Side-chain recognition between a nanobody and an acyltransferase domain

The starting design is a nanobody that sets all three of its CDR loops against the catalytic domain of a 2-oxoacid dehydrogenase acyltransferase. Every structure and every effect on binding described here comes from computation, not from measurement. Residues are numbered sequentially along each chain, without an antibody numbering scheme.

Target sequence: MRKTVASRLTEAKQNVPHFYLRKEIIIDELLIVRSRMNEHLAKTNSKLSINDFIIKACALALQAVPAANSVWAGDKILQLKPSDIAIAVAVEDGLFTPVIRDAEAKTLSNLSKEMKELAEKARSKKLMPNEYQGGSFSISNLGMFGIDNFDAVINPPHGAILAVGAGLKKPIVNEDNTITIASVMSLTLSVDHRVIDGALGAELMQNITKYLEDPVLMMA

Starting nanobody: QVQLQESGGGLVQAGGSLRLSCAVSGSTVIISLMGWYRQAPGKQREFVASIFGSGFPSYRDSVKGRFTISRDNAKNTVYLQMNSLKPEDTAVYYCNAAAVPEDSWDEVVFYWGQGTQVTVSS

Predicted starting complex, target first:
Amino acid sequence: MRKTVASRLTEAKQNVPHFYLRKEIIIDELLIVRSRMNEHLAKTNSKLSINDFIIKACALALQAVPAANSVWAGDKILQLKPSDIAIAVAVEDGLFTPVIRDAEAKTLSNLSKEMKELAEKARSKKLMPNEYQGGSFSISNLGMFGIDNFDAVINPPHGAILAVGAGLKKPIVNEDNTITIASVMSLTLSVDHRVIDGALGAELMQNITKYLEDPVLMMA
Amino acid sequence: QVQLQESGGGLVQAGGSLRLSCAVSGSTVIISLMGWYRQAPGKQREFVASIFGSGFPSYRDSVKGRFTISRDNAKNTVYLQMNSLKPEDTAVYYCNAAAVPEDSWDEVVFYWGQGTQVTVSS
Repeated sequence: MRKTVASRLTEAKQNVPHFYLRKEIIIDELLIVRSRMNEHLAKTNSKLSINDFIIKACALALQAVPAANSVWAGDKILQLKPSDIAIAVAVEDGLFTPVIRDAEAKTLSNLSKEMKELAEKARSKKLMPNEYQGGSFSISNLGMFGIDNFDAVINPPHGAILAVGAGLKKPIVNEDNTITIASVMSLTLSVDHRVIDGALGAELMQNITKYLEDPVLMMA
Repeated sequence: QVQLQESGGGLVQAGGSLRLSCAVSGSTVIISLMGWYRQAPGKQREFVASIFGSGFPSYRDSVKGRFTISRDNAKNTVYLQMNSLKPEDTAVYYCNAAAVPEDSWDEVVFYWGQGTQVTVSS
């Protein structure tokens, strides 16, 4: 496990030209939407995490920016149709990246249930190869470790990876120059610059943040 | 001490219009959701409309097309434009605001105004 991870990380740092885009987003609306949905879902013993919304936002953003839904295939770019999103899961002796297929087509509650199942399989070492291979896009969340932001290493052949930092309470400056406290989260998008140029990466990030800052758009 | 101040209620003939406003003061946190509820005598308080800071509105079905909710984020103020009023719209209208407190990630706090009377005569 560790030798395979070391080989992949070395290959990524040597061969993948990384380009990074960072943005802070206000998540107060997201927290309210999640809280209201979880009140309803408590009747069925289900609970949505912030990560479930992040996965869905990325899936929808890749549909809005299809050219970014791409992988490097040795000497060419392959564009995928579905939003197949890999999520990094730390396990006892390594890192697995289970893949949620067709994430754009799944409800938040179904996506959440699938993620919980895949994470349990990862921790019990029961993931099949078809459950952690493929996709075009990865998410790595280190917010639970108190990390504000980080520059994630792309998992080849994916075209991009989103690094998710901790939620922080921060003062923001309103349009009338008054100060209020908001819940803020830092996102860093790493792109393979052979696959995704700066303008395309910016468009992808703009769509991700649009959904996360206006989360009712994900409910349609 | 978050305070909500409603204004704009009153008496109007059926088919007429009123514009309610509600200013929120005293909040240290961003007010992410504002809206209106109403309560007629002997009935339960019911949802009328709400709007997120992002501008996304929601409406009770019976008021869609007649009522328009909007907000001015700079003034922390929500408005309810009520057109084509009907006698069944007669109620006390309560302003409502929701926020995540500065010491919470999972808790939502709701604040309520004192209410403003809207009476629609035949």

In CDR1, Thr28 and Ile30 form backbone hydrogen bonds with the target's strand residue Ile181. In CDR2, Phe52 lies against the target's Glu29, Ile32, Val33 and Val216, all on helices. CDR3 places Trp105 against the target's Leu31 and residues 167 to 169, while its backbone hydrogen-bonds to Lys169.

The first mutant, Phe56→Leu in CDR2, is far inferior to the starting design by the score. Phe56 rests on the target's Val216, whereas with leucine the model finds no reliable placement for the nanobody. Leucine is hydrophobic too, so the size or flat face of the ring may be what matters.

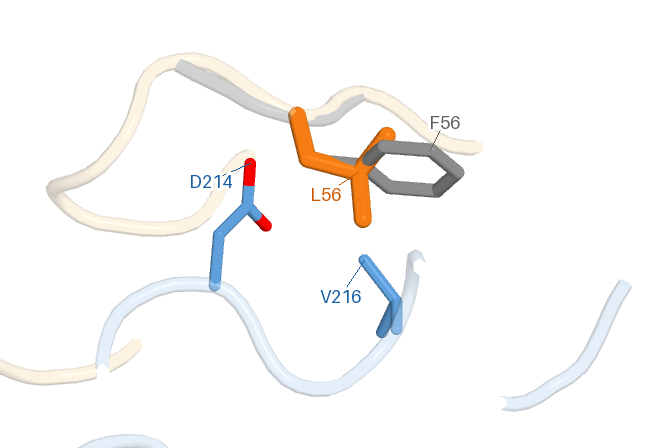
Phe56→Leu laid onto the earlier pose near the target's Asp214 and Val216, with the old side chain gray, the new one orange and target residues blue. Only one of the repeated predictions is pictured each time, with dashes for its possible hydrogen bonds; the text goes by what most predictions agree on, which may be fewer bonds.

For Ser32→Arg in CDR1, the predicted effect is strongly negative. The serine sits against the target's Asp28 and Glu29, and the mutant has no well-defined binding mode. Two acidic neighbours might seem to invite arginine, but a site that fits serine may lack room for so long a side chain.

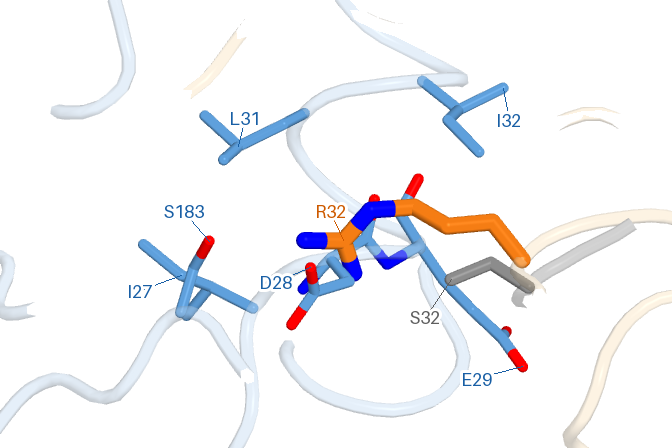
Ser32→Arg laid onto the earlier pose, among target residues including Asp28, Glu29 and Ile32.

Leu33→Ile in CDR1, combined with Pro101→Leu in CDR3, underperforms badly in silico. Leu33 only grazes the target's Arg36, and Pro101 hydrogen-bonds through its backbone to Lys169. The mutant cannot be docked with confidence. Branching nearer the backbone at 33 or a bulkier, less constrained residue at 101 could disturb a loop, but the two effects cannot be separated.

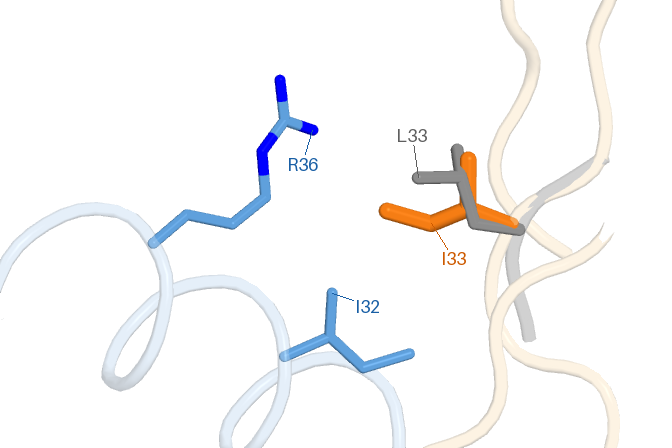
Leu33→Ile laid onto the earlier pose beside the target's Ile32 and Arg36.

A mutant pairing Ser32→Arg with Ala98→Glu in CDR3 is much less likely to bind, by the model. Ala98 lies at the edge of contact with the target's Ile32, an unpromising neighbour for a carboxylate. No dependable pose emerges, but since Arg32 does this alone, the result shows only that Glu98 does not rescue it.

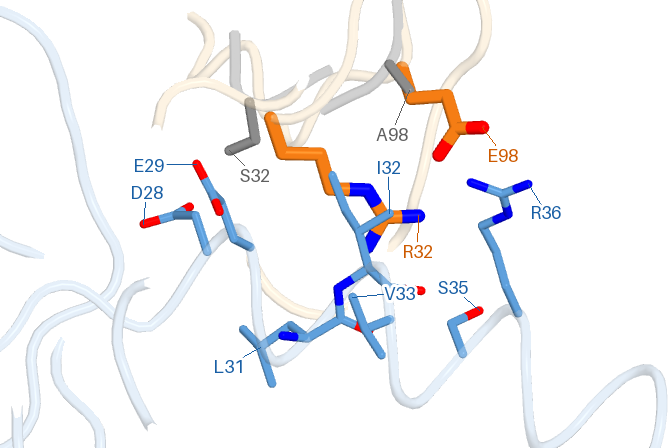
Ser32→Arg and Ala98→Glu laid onto the earlier pose along the target's helical residues Asp28 to Arg36.

With Ile30→Arg in CDR1 and Ser54→Gly in CDR2, the modelled interface deteriorates sharply. Besides its backbone bond, Ile30 contacts the target's Asp28 and Ala182, while Ser54 hydrogen-bonds to Glu29 and Asp214. The mutant's placement is uncertain. Glycine removes a hydroxyl and loosens the loop, a plausible cost, though this pair alone cannot assign the blame.

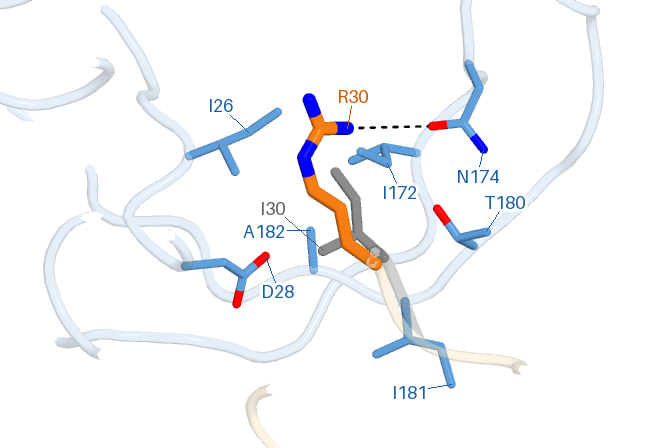
Ile30→Arg with target residues including Ile26, Asp28, Ile181 and Ala182.

The CDR1 substitution Thr28→Ile is far inferior by the score, and again leaves no trustworthy pose. Thr28 binds the target's Ile181 through its backbone, which isoleucine could do equally well in principle. The contacts do not explain this loss.

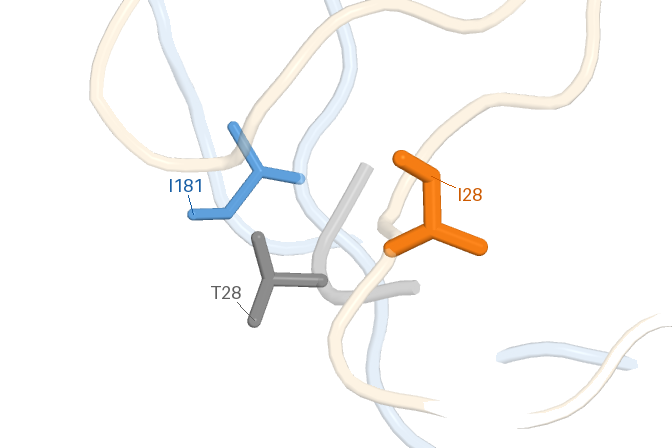
Thr28→Ile laid onto the earlier pose next to the target's Ile181.

Phe56→Trp outperforms the starting design in silico and becomes the running best. The indole keeps the contact with the target's Val216 and extends to Leu217. Together with the leucine result, this suggests that the hydrophobic patch rewards a broad aromatic surface.

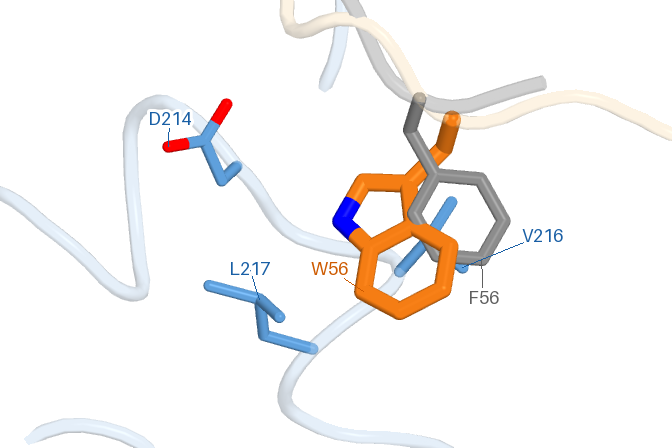
Phe56→Trp beside the target's Asp214, Val216 and Leu217.

When Ile30→Arg and the CDR3 substitution Phe110→Asp are added to that design, the predicted effect is positive, and both are carried forward. Arg30 gives up the contact with the target's Asp28 but retains Ala182 and the backbone bond to Ile181. It also lies along Ile26 and Ile172 and hydrogen-bonds to Asn174, using both its aliphatic stem and its polar tip. Phe110 has no lasting contact, whereas Asp110 forms a salt bridge with the target's Arg36, albeit near the like charge of Glu39.

Elsewhere, the hydrogen bond to the target's Asp214 passes from Ser54 to Trp56, Val100 gains a backbone bond to Lys169, and Trp105 loses one to Arg34. Neither substitution can claim the gain alone. Arginine can evidently be accommodated at 30, which casts suspicion on Gly54 in the earlier pair, although the background differs.

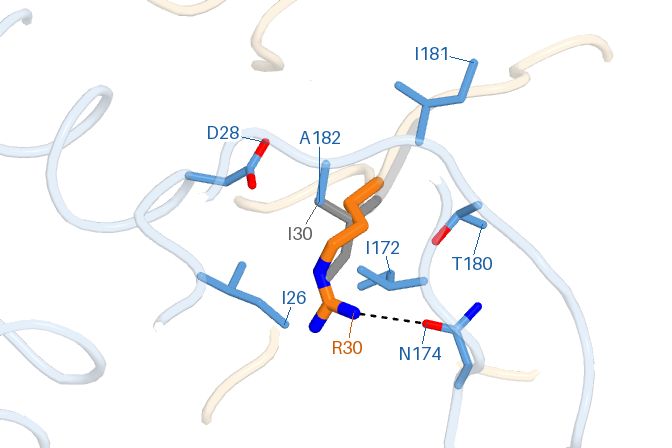
Ile30→Arg with the target's Ile26, Ile172, Asn174, Ile181 and Ala182.

Ser32→Gln makes the nanobody much less likely to bind than the running best, by the model. The serine here touches the target's Asp28, and with glutamine no convincing complex forms. A neutral and a charged replacement have now both fared poorly, which points to size as the likelier problem.

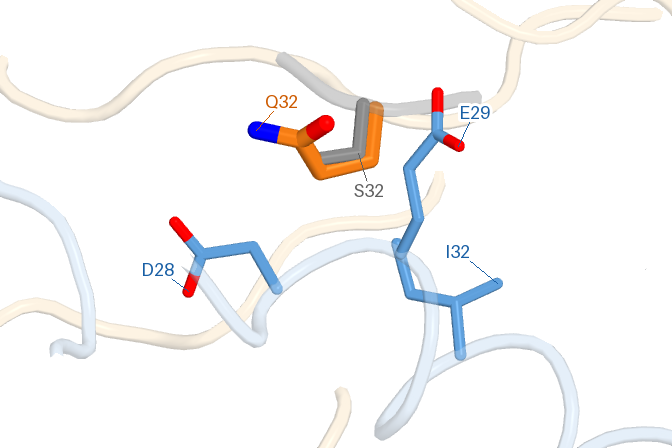
Ser32→Gln near the target's Asp28, Glu29 and Ile32.

The modelled interface deteriorates greatly with the adjacent CDR2 substitutions Phe52→Asp and Gly53→Arg. Gly53 scarcely meets the target's Glu29, but Phe52 covers Glu29, Ile32, Val33 and Val216. The mutant has no reliable pose. Aspartate would replace a ring on a largely nonpolar patch with a charge next to Glu29, making it the more probable cause.

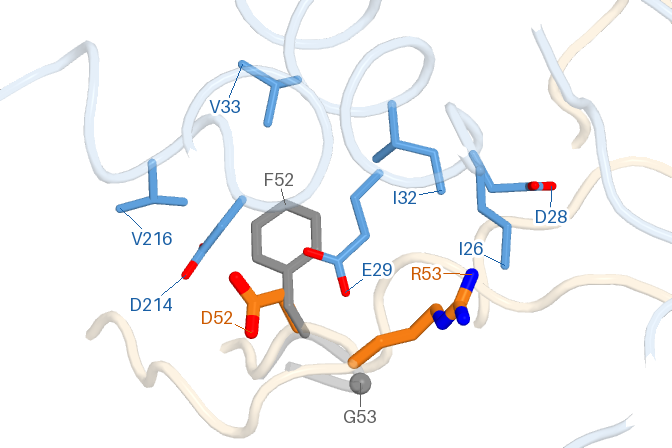
Phe52→Asp and Gly53→Arg laid onto the earlier pose, with target residues including Glu29, Ile32, Val33 and Val216.

Phe52→Tyr together with Trp56→Gly underperforms the running best by a wide margin in silico. The nanobody shifts, and Tyr52 meets the target's Glu120 instead of the patch around Ile32. Gly56 keeps none of the tryptophan's contacts with Asp214, Val216 and Leu217. Losing the indole may be enough to explain the move, so tyrosine cannot be judged separately.

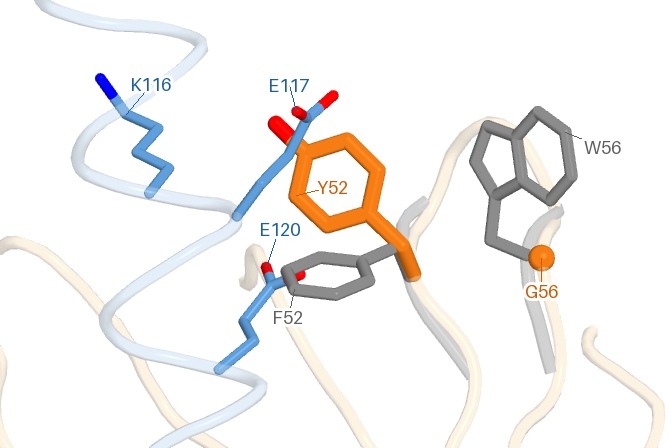
Phe52→Tyr and Trp56→Gly, with the old binder laid onto the new pose near the target's Lys116, Glu117 and Glu120.

For Ser54→Gln with Val108→Tyr in CDR3, the predicted effect is large and negative. Gln54 touches the target's Asp214 but loses both of the serine's hydrogen bonds to Glu29. Val108 contacts Leu31, Ile32 and Ser35; tyrosine leaves Leu31 and reaches Arg36, to which it hydrogen-bonds. CDR3 gains a few other contacts, while Val29, Arg30 and Leu33 in CDR1 each lose one. The new bonds apparently do not repay the disturbed fit.

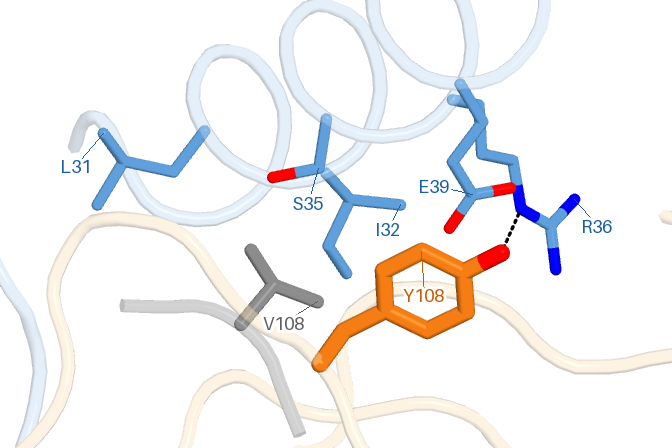
Val108→Tyr along the target's Leu31, Ile32, Ser35, Arg36 and Glu39.

The mutant with Gly53→Arg and Pro101→Ala is superior by the score and takes over as the running best. Where glycine offers almost no contact, Arg53 forms a salt bridge with Glu175 in a target loop. Ala101 preserves the backbone bond to Lys169, and neighbouring Val100 gains contact with Asp28. The salt bridge is an attractive explanation, but alanine may contribute. The result also supports blaming Asp52 for the earlier loss involving Arg53.

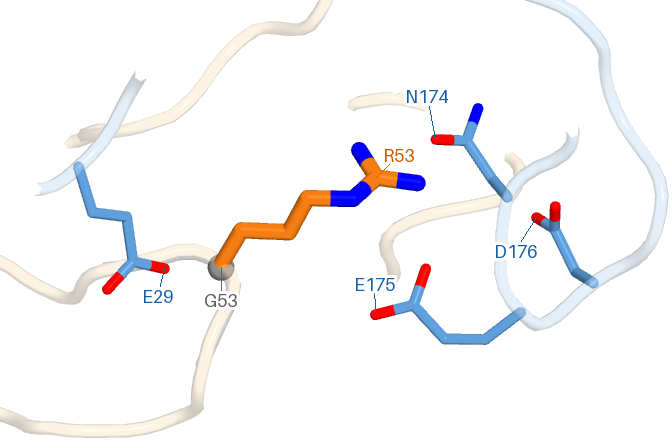
Gly53→Arg with the target's Glu29, Asn174, Glu175 and Asp176.

With Phe52→Ser and Val108→Leu, the nanobody is far less likely to bind, by the model. Ser52 hydrogen-bonds to the target's Asp214 but abandons the whole patch covered by the ring. Leu108 retains Leu31 and Ile32 and loses Ser35. CDR2 rearranges, with Ser54 trading Glu29 for Asp214 and the backbone of Arg53 taking up Glu29, while Val29 leaves Ile181. The missing ring is probably the greater cost, though neither substitution is tested alone.

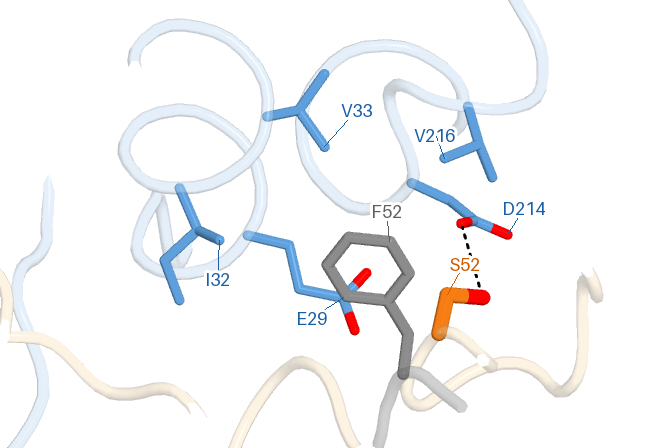
Phe52→Ser among the target's Glu29, Ile32, Val33, Asp214 and Val216.

The best design overall therefore carries Ile30→Arg, Gly53→Arg, Phe56→Trp, Pro101→Ala and Phe110→Asp. It is far superior to the start by the score, and its interface is predicted with confidence. In this model Arg30 joins Arg53 in pairing with the target's Glu175, and the framework residue Ala74 contacts Asp176.

Final nanobody: QVQLQESGGGLVQAGGSLRLSCAVSGSTVRISLMGWYRQAPGKQREFVASIFRSGWPSYRDSVKGRFTISRDNAKNTVYLQMNSLKPEDTAVYYCNAAAVAEDSWDEVVDYWGQGTQVTVSS

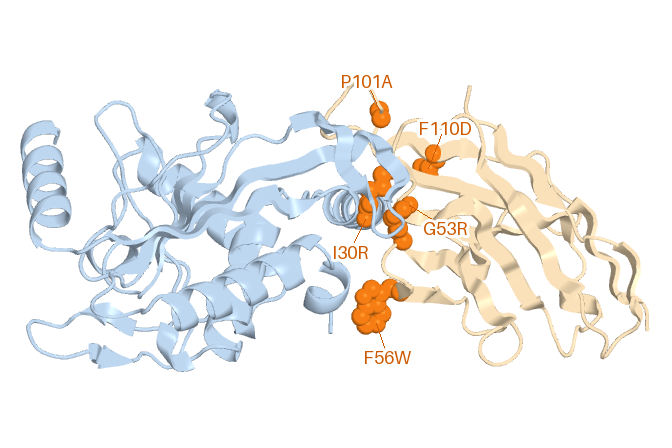
The final complex, with the target pale blue, the nanobody pale orange and the side chains that differ from the start as orange spheres.

For this target, the predictions favor aromatic cover of the hydrophobic helical surface: phenylalanine at binder position 52 over Ile32, Val33 and Val216, and tryptophan at 56 over Val216 and Leu217. The backbone bonds to Ile181 and Lys169 and the packing of Trp105 against Leu31 persist from start to finish. Around this core, the favored designs add complementary charges, with arginines at 30 and 53 facing Glu175 and aspartate at 110 facing Arg36, although each arrives with a second substitution. The predictions disfavor enlarging Ser32, shrinking the ring at 56 and putting isoleucine at 28. On the weaker evidence of paired substitutions, they also favor keeping Ser54 and Val108 and avoiding small polar or acidic residues at 52.